Mutants of a nanobody against a Clostridium DUF1292 protein

The target is a DUF1292 domain-containing protein from Clostridium: MNHSEFITVYNDAGKKVELELIDVVKLGSDEYVIAGPKDSNEAYAYKAVKRSASEVEYMSIGAGAEFNRVLEKFNSQDH

The starting nanobody, numbered sequentially along its chain, is: QVQLQESGGGLVQPGGSLRLSCAASGTGFSLSNMGWYRQAPGKERELVASILSNGLRIYAESVEGRFTISRDNVKNTLYLQMNSLKPEDTAMYYCRDLTHGSWGQGTQVTVSS

The two are predicted to dock like this:
């Protein structure tokens, strides 16, 4: 049983942080991840940004409305 | 369905703390995903934190490390602990049942010198 997958994200200060992947949320053509520190019971949302054919970065979400849409989609799903 | 009533707002100096409460009445609180939104004058209402029925807490970056959402399923109450308050946190704060879509009436938080 696979419980943990870790991703590297860029926080709002531009620093790379390793977080445990919790879920993936898709909104149209955009993809987001819900991820948080291991064992913290806390999470944040990050946007998947394709940099090349093989390279995806996970970036802080800038606009409040974008965060609203991501979390409203996530909170509407079964967990 | 739940009915929601916020309390705990007020006037506070920068760097101060407040704890907001949201009392839920009716049934089903423990199964609902819950959230706190805020709306400053002239701005859109924005989600600041949510907590799933399983206890997972999710925060907007603007409140990371300063706000803590929590719930008490025995008292049917949602909380927002707000520390290190800034003038930019000034807003009407609303409790929302994200599972059913219900809103509270709001409680005002004003952070000013």
């Amino acid at each position: 049983m696979n419980h943990s997958e870790f991703i590297t994200v860029y926080n709002d200060a531009g620093k790379k942080v390793e977080l445990e992947l919790i879920d993936v949320v898709k909104l149209g053509s955009d993809e987001y991840v819900i991820a948080g520190p291991k064992d913290s019971n806390e999470a944040y949302a990050y946007k998947a940004v394709k940099r090349s054919a093989s390279e995806v970065e996970y970036m802080s979400i800038g606009a409040g409305a974008e965060f609203n849409r991501v979390l409203e989609k996530f909170n509407s799903q079964d967990h | 369905q739940v009915q929601l009533q916020e309390s705990g707002g007020g006037l506070v100096q920068p760097g101060g703390s407040l704890r907001l409460s949201c009392a839920a009445s009716g049934t089903g609180f423990s199964l609902s995903n819950m959230g706190w939104y805020r709306q400053a004058p002239g701005k859109e209402r924005e989600l600041v934190a949510s907590i799933l029925s399983n206890g997972l807490r999710i925060y907007a970056e603007s409140v990371e490390g300063r706000f803590t959402i929590s719930r008490d399923n025995v008292k049917n109450t949602l909380y927002l602990q707000m520390n290190s308050l800034k003038p930019e946190d000034t807003a009407m704060y609303y409790c929302r049942d994200l599972t059913h879509g219900s809103w509270g009436q709001g409680t005002q938080v004003t952070v000013s010198s």

Every target–binder complex here is a model, and every binding outcome is a prediction drawn from those models rather than a measurement.

The first mutant, L98F in CDR3, comes out ahead of the starting design in the prediction. L98 rests against target N75, while the phenylalanine reaches both N75 and E72 on the same helix, suggesting that a broad ring covers this surface better. Binder N33 also gains a hydrogen bond to the backbone of target Q77, though binder G55 loses its bond to target N41. This mutant becomes the current lead.

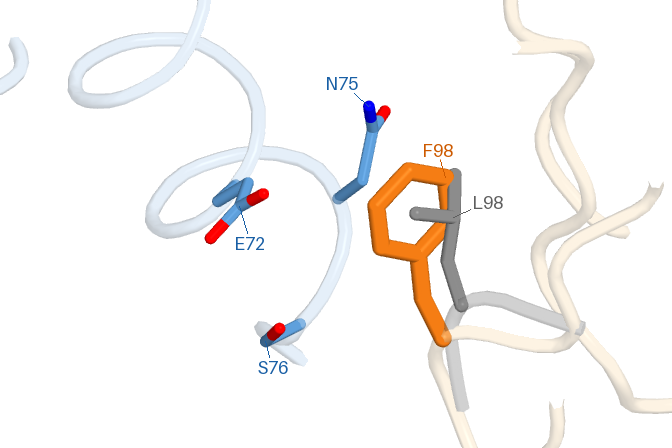
L98F beside target E72, N75 and S76, with the old side chain gray, the new one orange and target residues blue. Throughout, dashed lines are the polar contacts of just the one model drawn; a bond that most other predictions lack is treated as absent in the text.

Combining L56Y, R57L and Y59N in CDR2 puts the prediction far behind the current lead. In the lead, L56 touches target I22, N41 and F74, R57 pairs its backbone with target N41 and A43, and Y59 lies against target E42 and Y44. The mutant cannot be placed reliably on the target, and the separate effects of its mutations are unknown.

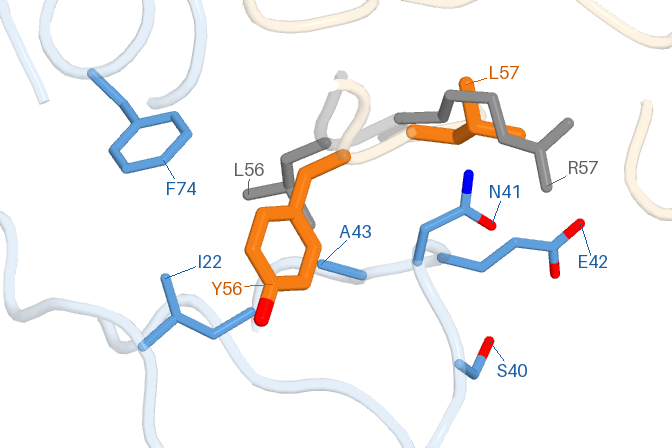
L56Y and R57L with target I22, N41, E42, A43 and F74.

With G28I, R57Q and F98L, the design comes out behind. Position 28 in CDR1 has no consistent target contact before or after. Q57 keeps the backbone pairing but no longer leans on target E42, and L98 gives up target E72. Undoing L98F plausibly contributes, although the other mutations may too.

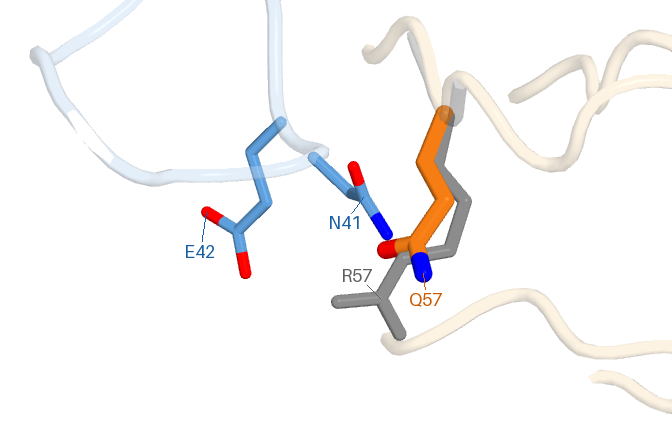
R57Q next to target N41 and E42.

The prediction puts Y59E, in CDR2, ahead of the current lead. The tyrosine's packing against target E42 and Y44 disappears, and the glutamate sits near the like charge of E42, which would normally be unfavorable. Binder I58 does gain contact with target I34, but the contacts at position 59 do not explain the result. The current lead now carries Y59E and L98F.

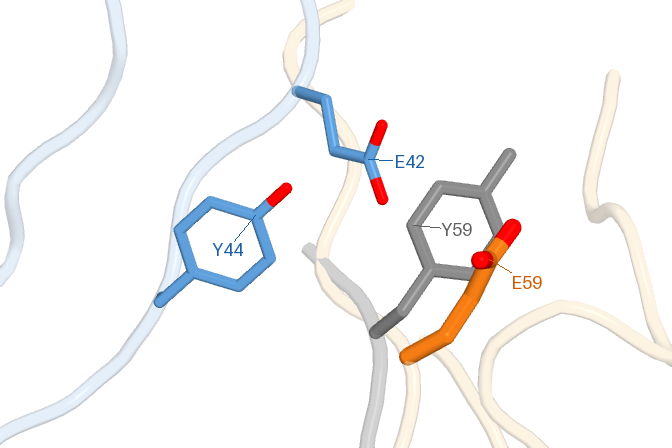
Y59E alongside target E42 and Y44.

R57Q, made alone on this lead, falls behind. The backbone hydrogen bonds to target N41 and A43 survive, but the arginine's packing and salt bridge with target E42 are lost. A positive charge may be useful in this particular setting, where binder E59 and E64 both lie close to that acidic target residue.

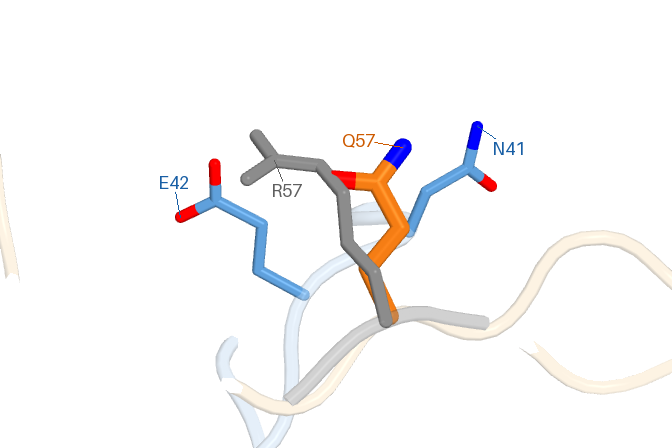
R57Q with N41 and E42 of the target.

A CDR2 mutant carrying L52V, I58V and E59Y comes out ahead. V52 touches target F74 and H79, as the leucine does. V58 keeps target A43, L71 and F74, trading I34 and F67 for Y44. The restored Y59 lies against target E42 and Y44 and pairs its backbone with A43, while binder E61 gains a hydrogen bond to the backbone of target D12. The smaller side chains may let CDR2 settle against the target strand, but this comparison cannot divide the credit. The current lead becomes the starting sequence with L52V, I58V and L98F.

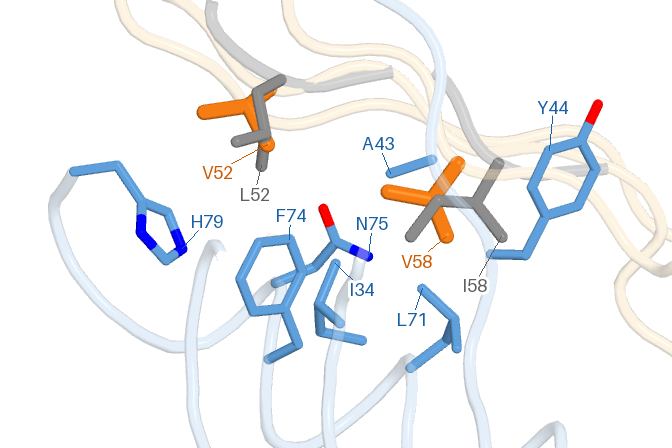
I58V and L52V among target I34, A43, Y44, L71, F74 and H79.

Together, V58Y, Y59K and F98H land far behind in the prediction. The lead uses these positions to cover the target strand at E42 to Y44 and the helix at L71 to N75, and the mutant yields no dependable binding arrangement. A tyrosine may be too large for the space V58 fills between strand and helix, though that mutation is not isolated.

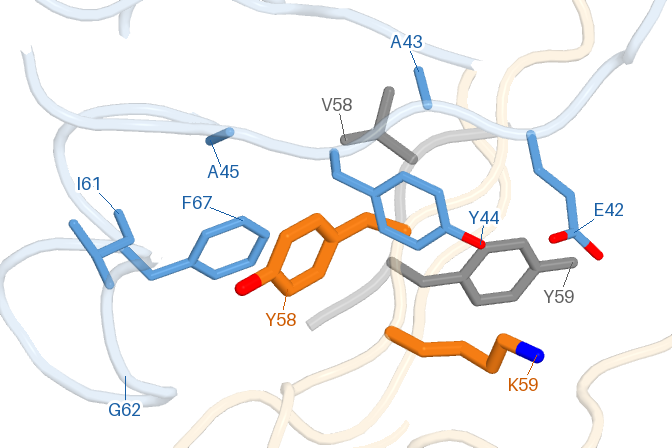
V58Y and Y59K near target E42, A43, Y44, I61 and F67.

The single reversion V58I comes out behind the current lead. Isoleucine keeps the valine's contacts with target A43, Y44, L71 and F74 and adds F67, but binder E61 loses its hydrogen bond to the backbone of target D12. Valine is therefore favored in its own right here, perhaps because the extra carbon of isoleucine nudges the neighboring binder segment out of place.

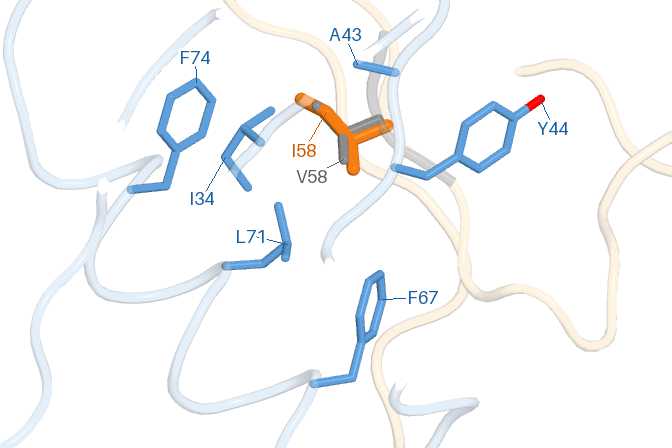
V58I amid target I34, A43, Y44, F67, L71 and F74.

F98T leaves the design far behind in the prediction. Where the ring covers target E72 and N75, the short threonine only grazes N75. The hydrogen bonds from binder N33 to target Q77 and from binder Y37 to target E72 also go, so a large residue at 98 appears to support the surrounding interface.

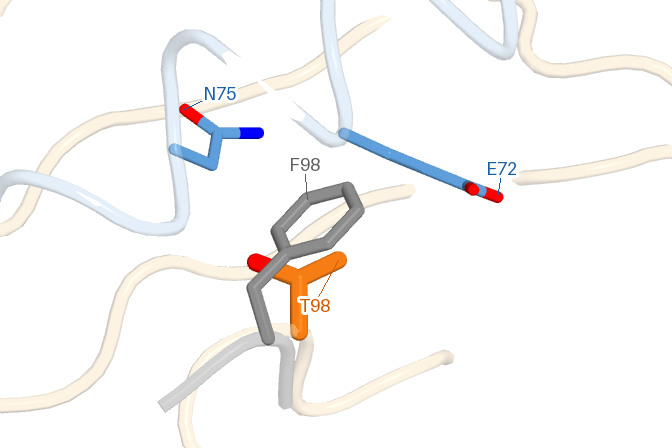
F98T facing target E72 and N75.

F98Y comes out about level with the current lead. Tyrosine stays against target N75 and adds a hydrogen bond to it, while its packing on target E72 is lost along with the bond from binder Y37 to that residue. Binder N54 picks up contact with target H79. These changes seem to balance, consistent with either ring suiting the site, and the lead keeps F98.

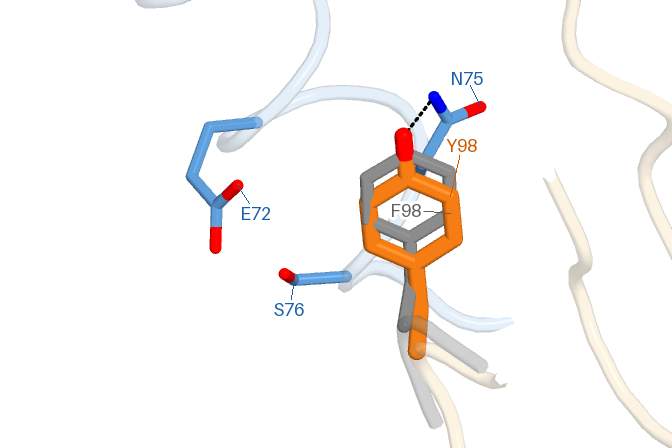
F98Y with target E72, N75 and S76.

For V52F, the prediction is far behind the lead. The phenylalanine still meets target F74 but contacts N75 in place of H79. Binder N33 loses its bond to target Q77, and binder F98 comes off target E72. The likely reading is that a bulky ring here crowds the end of the target helix and disturbs its binder neighbors.

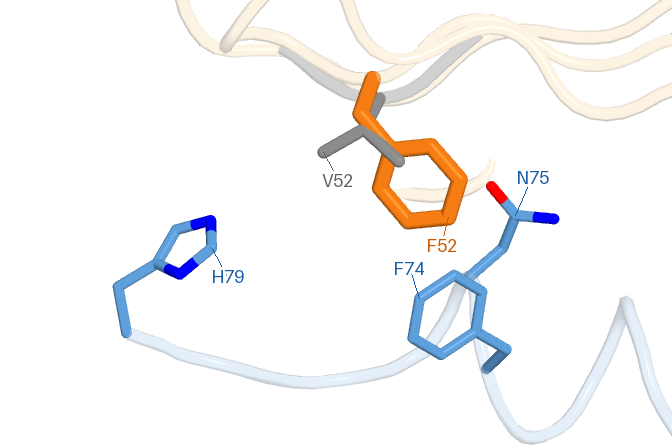
V52F beside target F74, N75 and H79.

R96Y in CDR3 leaves the prediction essentially unchanged. The arginine forms a salt bridge with target E72, whereas the tyrosine makes no lasting contact with the target. That salt bridge apparently adds little, as is common for charge pairs that compete with water. R96 stays in the lead.

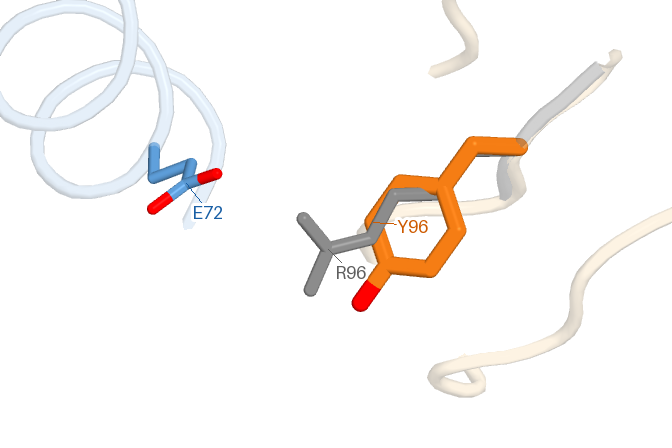
R96Y and target E72.

The mutant with N33Q, V52N and L56A comes out far behind. In the lead, N33 hydrogen-bonds to the backbone of target N75 and Q77, and V52 and L56 both touch target F74. The mutant has no trustworthy modeled placement. Removing hydrophobic cover from F74 and lengthening a hydrogen-bonding side chain could each be costly, but their effects cannot be separated.

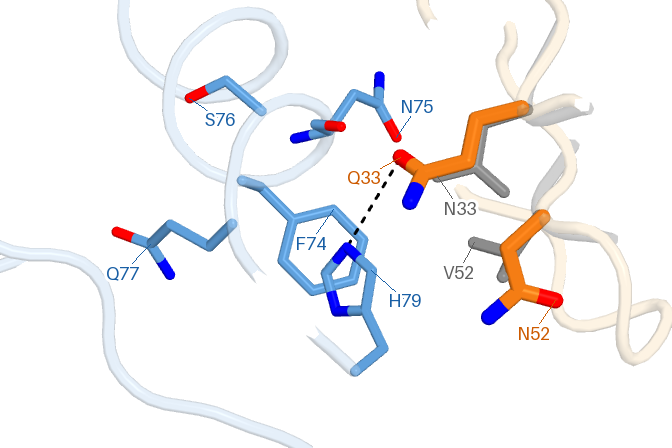
N33Q and V52N near target F74, N75, Q77 and H79.

Making V52L, R57T and F98L at once sets the design far behind the current lead. L52 adds target N75 to its contacts with F74 and H79. T57 retains the backbone pairing and adds a bond to the backbone of target N41, but gives up the packing and salt bridge with E42. L98 loses target E72, and binder N33 loses target Q77. The result agrees with the earlier preference for a ring at 98, without showing how much that position contributes.

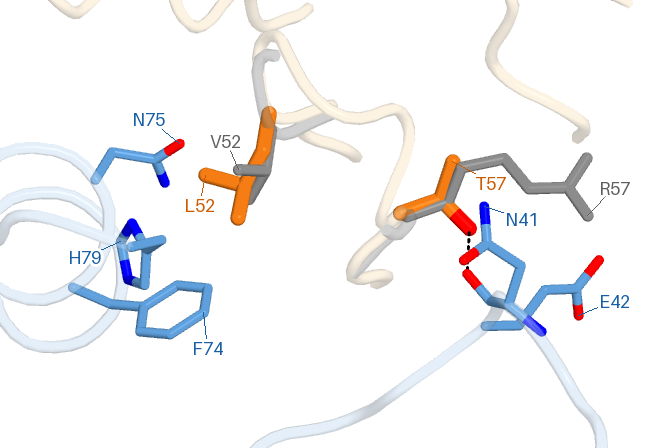
R57T and V52L with target N41, E42, F74, N75 and H79.

R57K runs about even with the lead in the prediction. Lysine preserves the backbone bonds to target N41 and A43 and lies along N41 and E42, but does not form the arginine's salt bridge. This suggests that the bridge is dispensable in the current lead, which retains R57.

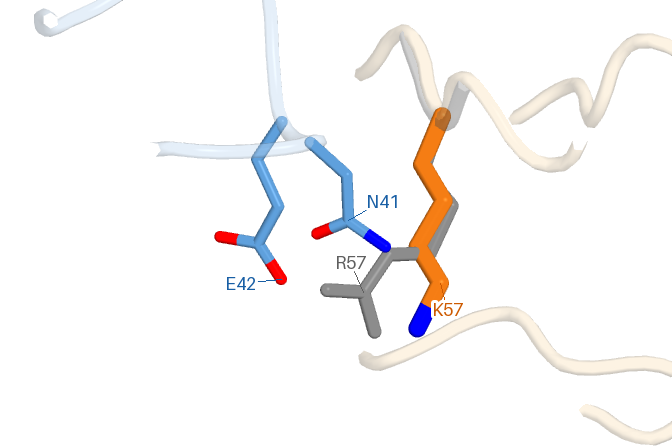
R57K alongside target N41 and E42.

G55Q, Y59I and F98W in combination come out far behind. Their own contacts hardly change: position 55 still just brushes target N41, I59 holds target E42, A43 and Y44, and W98 covers target E72 and N75. The losses are nearby, where binder N33 gives up its packing on target N75 and its bond to Q77, and binder R57 loses its salt bridge. A shift in overall fit seems possible, but no single mutation can be blamed.

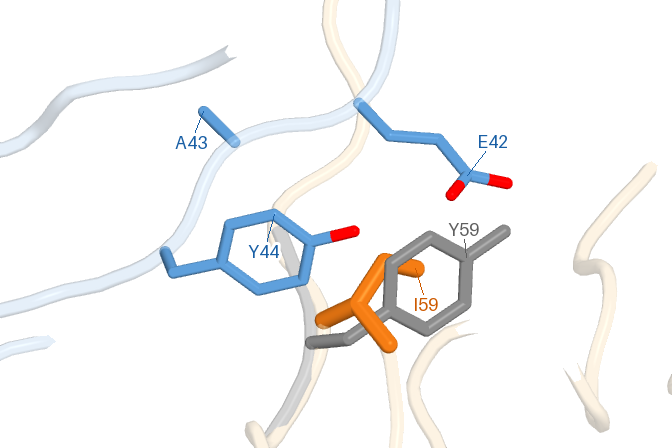
Y59I against target E42, A43 and Y44.

With Y59M, the prediction is on a par with the current lead. Methionine reproduces the tyrosine's packing against target E42 and Y44 and its backbone bond to A43, so neither the ring nor the hydroxyl seems necessary. The lead keeps Y59.

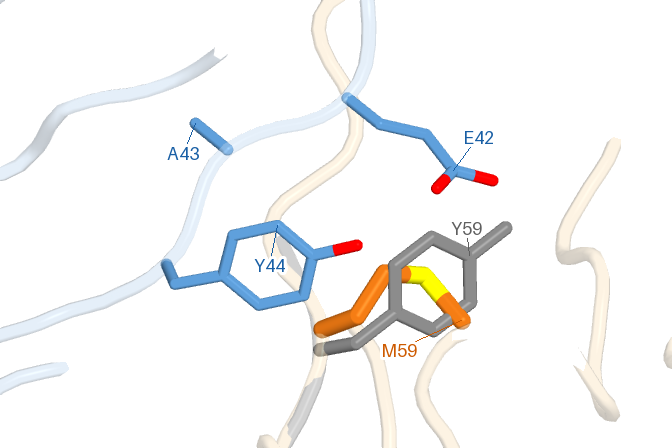
Y59M against target E42, A43 and Y44.

The prediction places N33L with G55L and R96P far behind the lead. No credible complex emerges to compare contacts with. Leucine cannot make the side-chain hydrogen bonds that N33 offers the backbone of target N75 and Q77, and replacing a glycine or introducing a proline could strain the nanobody's own backbone. Any of these could contribute.

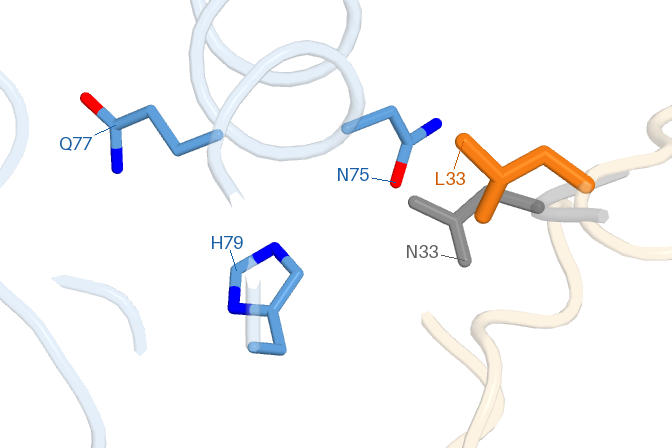
N33L near target N75, Q77 and H79.

R57N comes out roughly level with the current lead and is not carried forward. Asparagine keeps the backbone bonds to target N41 and A43 while losing the packing and salt bridge with E42. R57Q has the same contact pattern yet falls behind, so these contacts alone do not explain the difference. It may matter that the glutamine is tested alone beside binder E59, and the asparagine beside Y59.

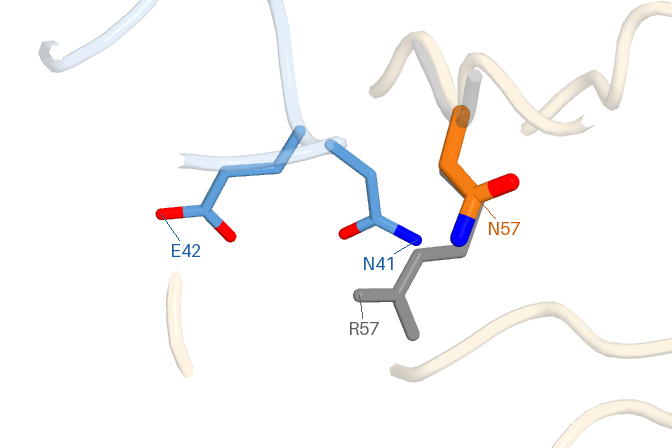
R57N next to target N41 and E42.

The best design overall carries L52V, I58V and L98F, has a confidently modeled interface, and comes out far ahead of the starting nanobody in the prediction: QVQLQESGGGLVQPGGSLRLSCAASGTGFSLSNMGWYRQAPGKERELVASIVSNGLRVYAESVEGRFTISRDNVKNTLYLQMNSLKPEDTAMYYCRDFTHGSWGQGTQVTVSS

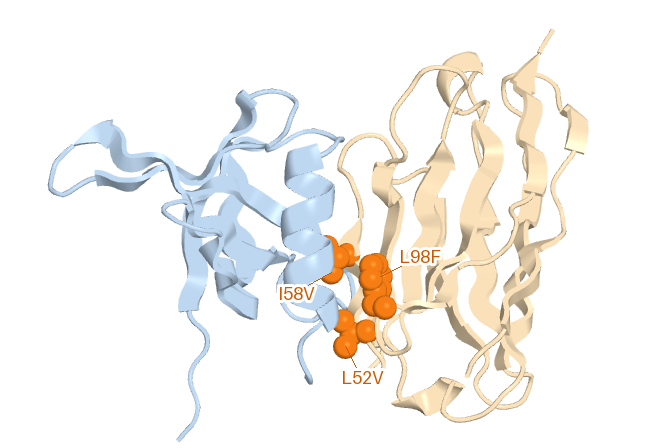
The whole final complex, with the target pale blue, the binder pale orange and the side chains changed by L52V, I58V and L98F as orange spheres.

Against this target, the predictions favor a binder that pairs its CDR2 backbone, at positions 57 and 59, with target N41 and A43 while covering the target helix from F67 to N75. The clearest side-chain preferences concern size. Binder position 98 does best with phenylalanine or tyrosine over target N75, less well with leucine and much less well with threonine. Around target F74, the predictions favor compact hydrophobic residues, with valine preferred to isoleucine at binder position 58 and strongly preferred to phenylalanine at 52.

The best design also retains binder N33 against the backbone of target N75 and Q77, and binder L56 against target I22 and F74, although neither is mutated alone. Its framework contacts, including binder L47 on target F67 and L71, are untested. Other binder positions are more forgiving in this design: 57 accepts lysine or asparagine, 59 accepts methionine, and 96 accepts tyrosine, so the salt bridges to target E42 and E72 each appear optional. The predictions argue against extra bulk at 52 or 58, a small side chain at 98, and combinations of mutations that disturb binder N33 or the hydrophobic cover of target F74.